User: The target is an SCP2 domain-containing protein from Eisenbacteria bacterium.

Target sequence: MGALLRAQAEIRSRFAAESRVRPVSRGAARRRSGRGLMPLGFGTHEWAQALETAINASSEYRNAAASWGVGFNGNLLLAFERGGALEQGLYLLLKLERGRCLAAEFVPGPSRPEAGFTLRAPYPIWREILNGKTLAASAILTGSMRVEGNMIALLKHAGAHRSLIHCVSSLDTRFPGA

Starting binder: MDEELSESELIILLIVLLAKNNPDVDPDDLDELMEIVRDLAKEDPDVNPKIVARALKKLEKFKKKKEKEEEEEEEEED

This is the structural model for those sequences.
């Protein structure tokens, strides 16, 4: 127990010390010569469709999530609560089953009756997780992220959760505040 | 490296906390949680074996307590 408390404090301290606001590039206009390299706007339909495609193309996710949703409701709501540069909450419903994403769409929140699970955190915490600066497990331990649903089922599929976050992080996303 | 826990170690600690704080966890759930701990230890060389050993011991103790409670309920029926 004492090692856990010290570890949690150390994780927060190391993350804070290593996090720096990146300098804003002034006056530089970035030109792109290739098609299909435009950043996707966070919260848009196009972004949700790109995520669905990325999940379904991921052999890592398919393998880790092979039994997800078998015998239980595997629909997952990602709740990006308002905070920082996000002025209103965004709620992403992922219909997940057997290593496949059957649908990905932004829906009204803050909760959905069709969701079997919800991962809920302020937008700045989500940005730290998606940028690899904070582990989701750490955010749950510290209370920065709340889990709604059967926690045992989530823990049995921890690799699936990790690979799902990797899929989100793999998108070239235009985030509010970037 | 000093006091930083790996992701696998954090998941193991979450498992122990879930089992301790959730009265709805049954013996079959505890068997599944112990298997998750063993799998994490097998696949991740960064996991401290003392953390694994303590987690498994706690989960087994909790499982035996749950099984004893079920056994006592059956004896009282007689």

None of these binders has been made or tested, so all structures and binding effects are predictions.

The first candidate is E7K. The binder's E7, in helix 1, rests against target L135 and forms a salt bridge with target R162. Does the mutation give the target a stronger partner?

Advisor: No, a far weaker one is predicted, with no reliable bound pose. Lysine puts a positive charge beside R162, probably turning attraction into repulsion.

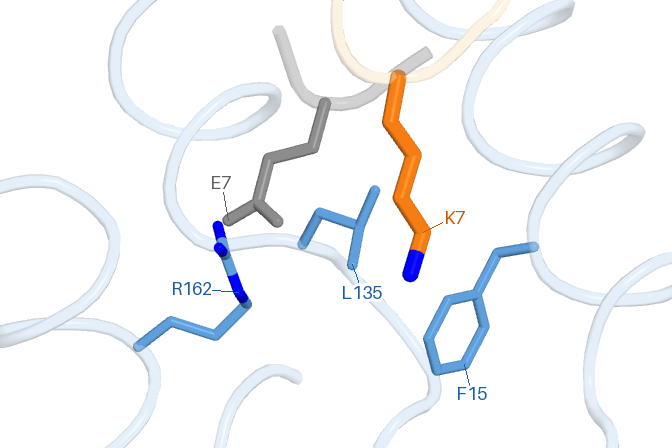
E7K near target L135 and R162, with the old side chain gray, the new one orange and target residues blue. These views use one predicted model apiece and draw its polar contacts as dashes; the text counts only contacts that most of the models share.

User: The binder's L17, in helix 1, grazes target L4 and L141. Would L17K be worth keeping?

Advisor: Yes, predicted binding improves, and this becomes the working design. K17 hydrogen-bonds to the backbone of target L141, plausibly a better use of this position than a marginal hydrophobic contact. The binder also shifts, bringing its L33 against target I152 and its I36 against target L155, while its E32 leaves target K156.

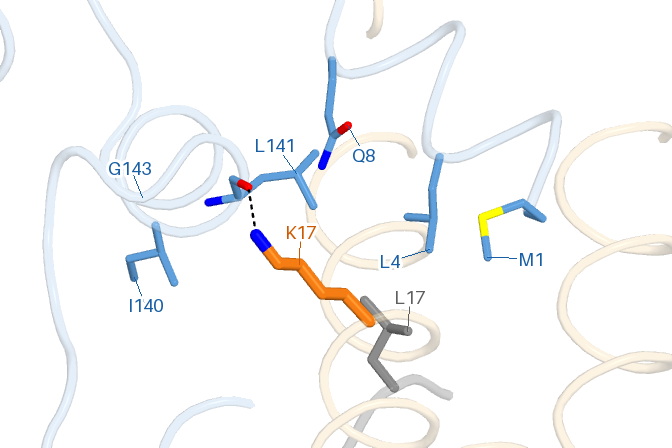
L17K near target L4, I140 and L141.

User: The binder's I11 brushes target A137, L155 and A158, while its E77, in helix 3, makes no lasting contact. How does I11N with E77P rank against the working design?

Advisor: Below it in predicted binding. N11 only skims A137, and P77 stays off the target. A polar amide may suit this nonpolar patch poorly, or proline may disturb helix 3.

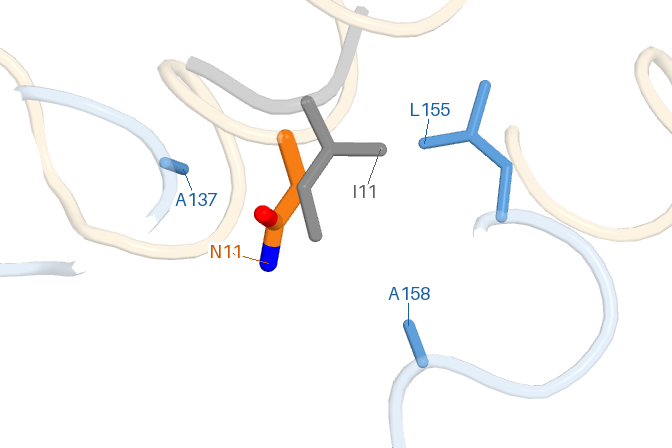
I11N near target A137, L155 and A158.

User: Next are L5E, at a binder loop residue now without steady contact, and E7I, at the partner of target L135 and R162. Do they improve recognition?

Advisor: No, predicted recognition is far worse, and no convincing pose emerges. Isoleucine cannot form the salt bridge, a likely cause, though L5E may contribute.

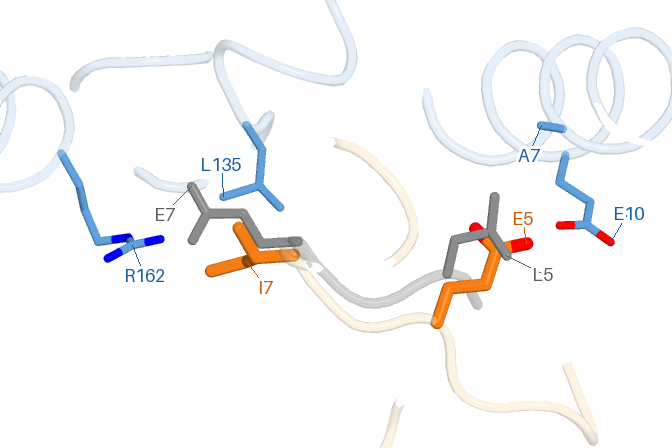
E7I and L5E laid onto the earlier pose, near target A7, E10, L135 and R162.

User: E7M replaces that same glutamate, and L18S replaces a helix 1 leucine lying against target M151. Should the pair go into affinity maturation?

Advisor: No, it is expected to undermine binding. In a shifted pose, M7 touches L135 and R162 without a salt bridge, and S18 still meets M151. The binder's D29 gains a salt bridge with target K156, apparently too little to offset the lost charge pair, the smaller side chain at 18, or both.

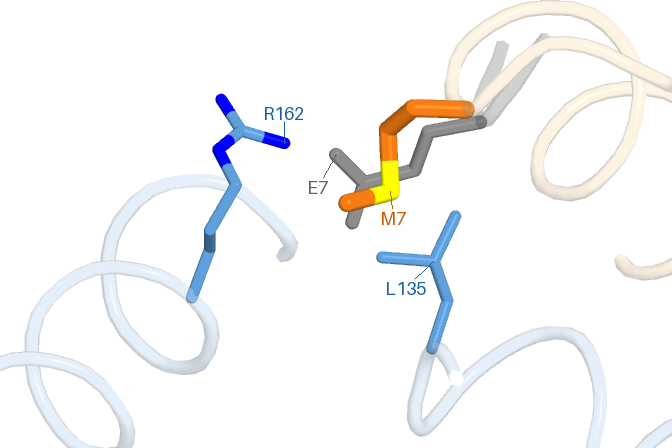
E7M near target L135 and R162.

User: The binder's K20 has no stable contact, and its L33, in helix 2, sits against target I152. Do K20Y and L33V make a better binder?

Advisor: No, a much worse one is predicted. Y20 finds no steady partner, V33 meets target L155 instead, and the shifted helix 1 loses contact with target S138 and M151. Valine's shorter reach and weaker helix preference may matter, but neither mutation is isolated.

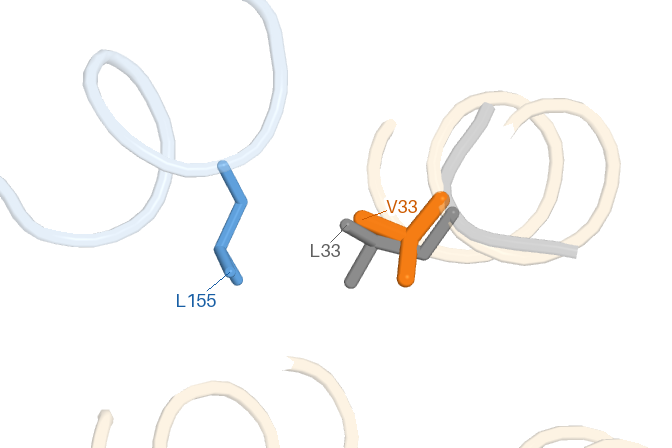
L33V near target L155, with the old binder laid onto the new pose.

User: The binder's L14, in helix 1, nestles among target I140, L141, M151 and L155, while its L5 lacks a steady partner. Do L5N and L14D give the target a stronger partner?

Advisor: No, a far weaker one is predicted, with no dependable pose. Burying aspartate's charge among hydrophobic side chains is the likeliest problem.

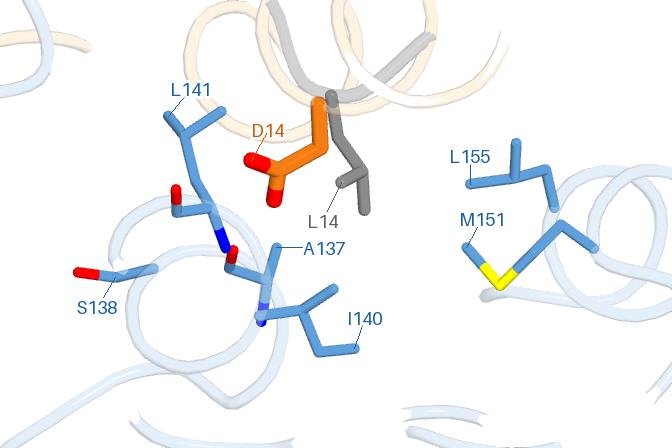
L14D laid onto the earlier pose, near target I140, L141, M151 and L155.

User: Would L14W, at that same cluster, be worth keeping together with D29L, where the binder's helix 2 touches target I152?

Advisor: No, modelled binding declines. The pose moves, and W14 keeps target I140 and L155 and reaches V147, but loses L141 and M151. L29 still touches I152. Tryptophan may be too bulky to seat well, though D29L could share the blame.

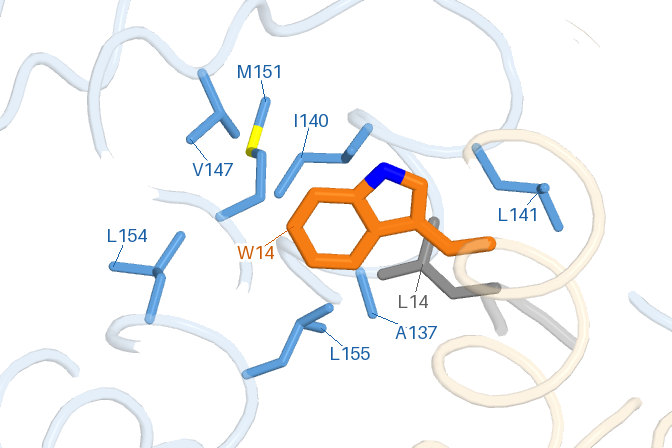
L14W near target I140, L141, V147 and L155.

User: How does L14I with D29Q, replacing the same two residues, rank?

Advisor: Far above the working design in predicted binding, so both mutations join L17K. The binder resettles with I14 against target A137, I140, L141 and L155, and Q29 against I152. Isoleucine's branched shape may fit the cluster better, and neutral glutamine may suit I152 better than aspartate, but their contributions cannot be separated.

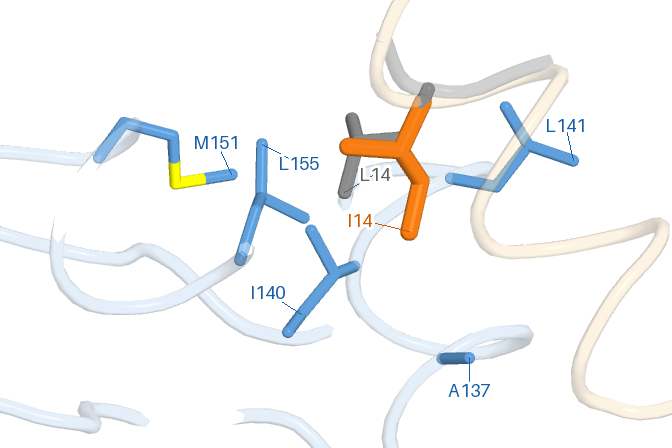
L14I near target A137, I140, L141 and L155, with the old binder laid onto the new pose.

User: The binder's L10, in helix 1, covers target L135, A137 and S138, and its L40, in helix 2, has no consistent contact. Do L10V and L40F improve recognition?

Advisor: No, computed recognition worsens. In an altered pose, V10 touches A137 and L141 but loses L135 and S138, while F40 just grazes target L155 and A158. Valine may be too short to span leucine's patch.

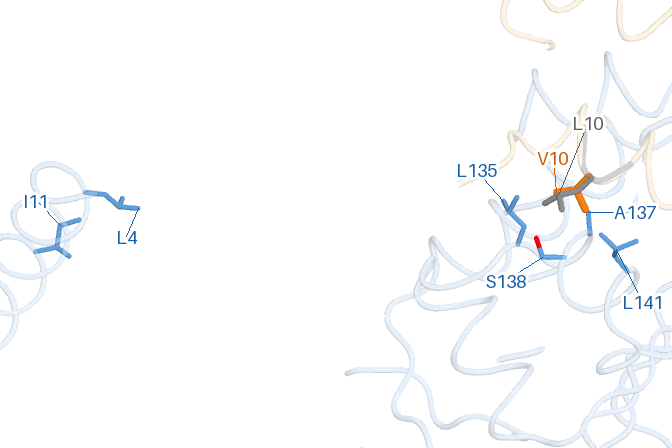
L10V near target L135, A137, S138 and L141.

User: Should L40F go into affinity maturation with I11L, where the binder only brushes target A137, L155 and A158?

Advisor: That is optional, since predicted binding is about the same, and the working design stays. The pose shifts, with L11 settling against A137 and F40 against A158, yet these closer contacts bring no apparent net gain.

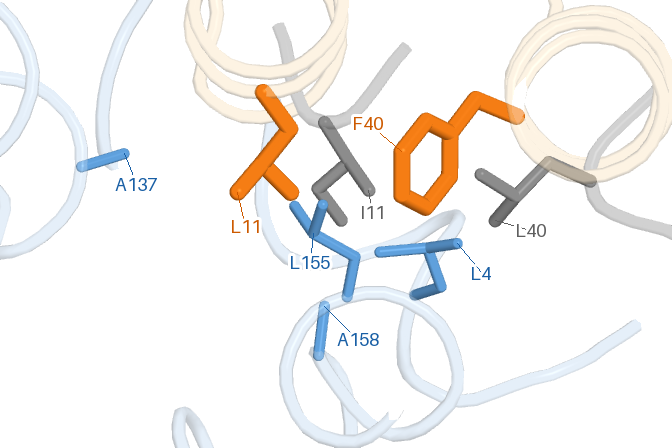
I11L and L40F near target A137, L155 and A158.

User: Does I11L alone, at that lightly touching position, make a better binder?

Advisor: No, a worse one is predicted. L11 meets target A137 and A158 in a shifted pose, so the contacts do not explain the decline. The comparison suggests that L40F compensates for I11L when they are paired.

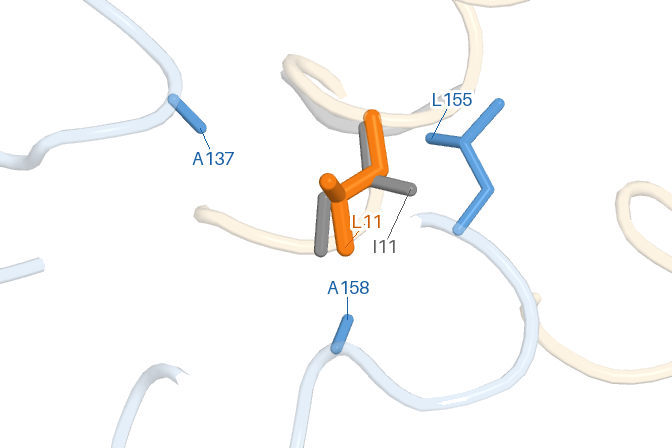
I11L near target A137, L155 and A158.

User: In helix 2, the binder's E32 touches target I152, and its I36 touches target L155 and K156. Do E32P and I36V give the target a stronger partner?

Advisor: No, a much weaker one is expected. The binder moves, and both new residues contact K156, giving up I152 and L155. Proline may distort the helix, and valine offers less hydrophobic reach.

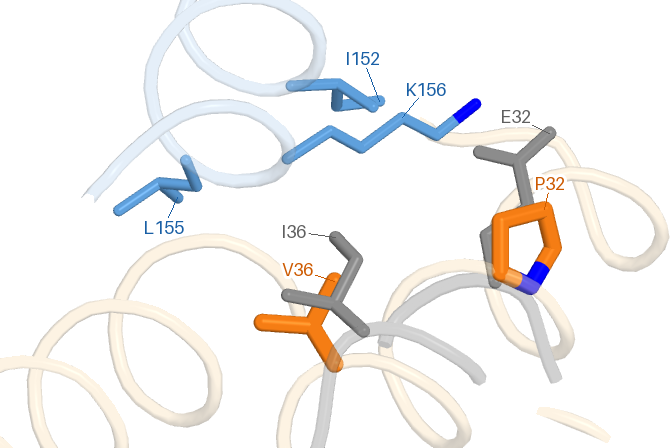
I36V and E32P near target I152, L155 and K156.

User: Would L18V, at the binder's contact with target M151, be worth keeping with L40F, at a position without steady contact?

Advisor: No, predicted binding drops. V18 still meets M151, and F40 only skims target A158. Both candidates that shrink residue 18 fare worse, hinting that leucine's size helps, although each carries a second mutation.

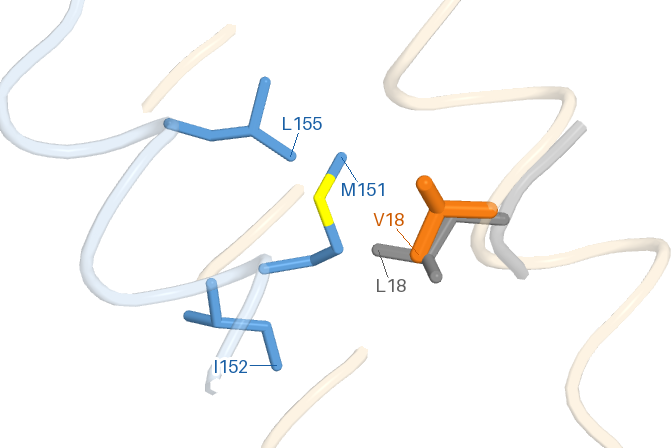
L18V near target M151, I152 and L155.

User: How does E7M with L10Q rank? The binder's E7 touches target L135 and pairs with R162, and its L10 covers target L135, A137 and S138.

Advisor: Far below the working design in predicted binding, with no trustworthy pose. The earlier E7M candidate keeps a pose, so making position 10 polar probably compounds the lost salt bridge, though the backgrounds differ.

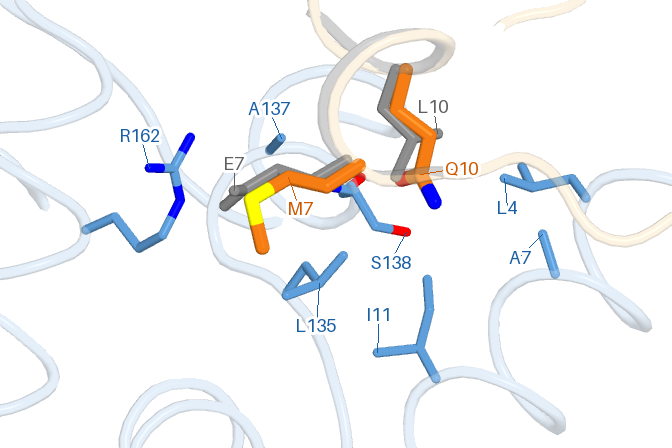
L10Q and E7M laid onto the earlier pose, near target L135, A137, S138 and R162.

User: The binder's loop residue E4 now has no lasting target contact. Does E4G improve recognition?

Advisor: No, predicted recognition is essentially unaffected, and the mutation is not kept. G4 also stays clear of the target, so this side chain probably contributes little.

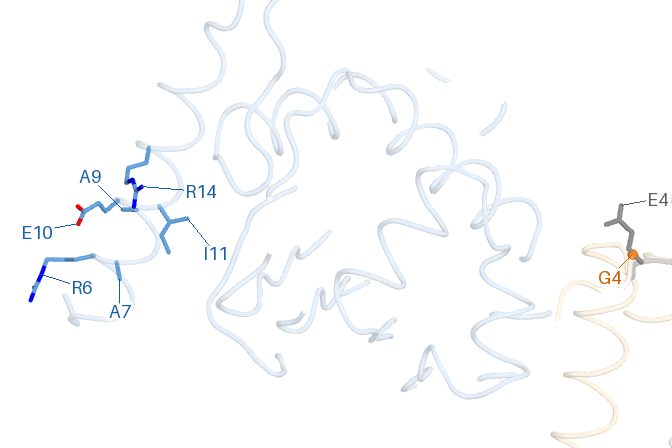
E4G with target R6, A7, E10 and R14.

User: Which design is best overall, and what does this target want?

Advisor: The best carries L14I, L17K and D29Q, and is predicted to bind far better than the start, with a confidently modelled interface.

Final sequence: MDEELSESELIILIIVKLAKNNPDVDPDQLDELMEIVRDLAKEDPDVNPKIVARALKKLEKFKKKKEKEEEEEEEEED

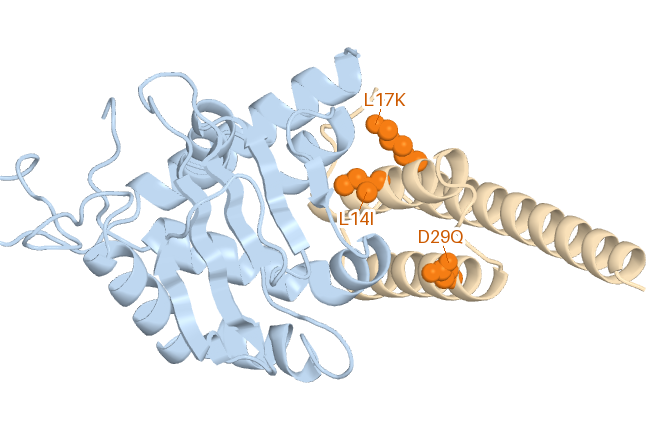
The final complex, with the target pale blue, the binder pale orange and side chains that differ from the start as orange spheres.

The predictions favor a hydrophobic face on the binder's helix 1: I14 among target A137, I140, L141 and L155, leucines at 10 and 18, and support from L13 and I15. Around it, they favor two polar anchors, binder E7 pairing with target R162 and binder K17 bonding to the backbone of target L141. On helix 2, they favor Q29, E32 and L33 against target I152, and I36 against target L155 and K156.

They disfavor a positive charge at binder position 7 and leucine alone at 11. With less certainty, because these mutations come in pairs, they also argue against neutral residues at 7, charge or great bulk at 14, polar residues at 10 or 11, shorter side chains at 10, 18, 33 or 36, and proline within helix 2.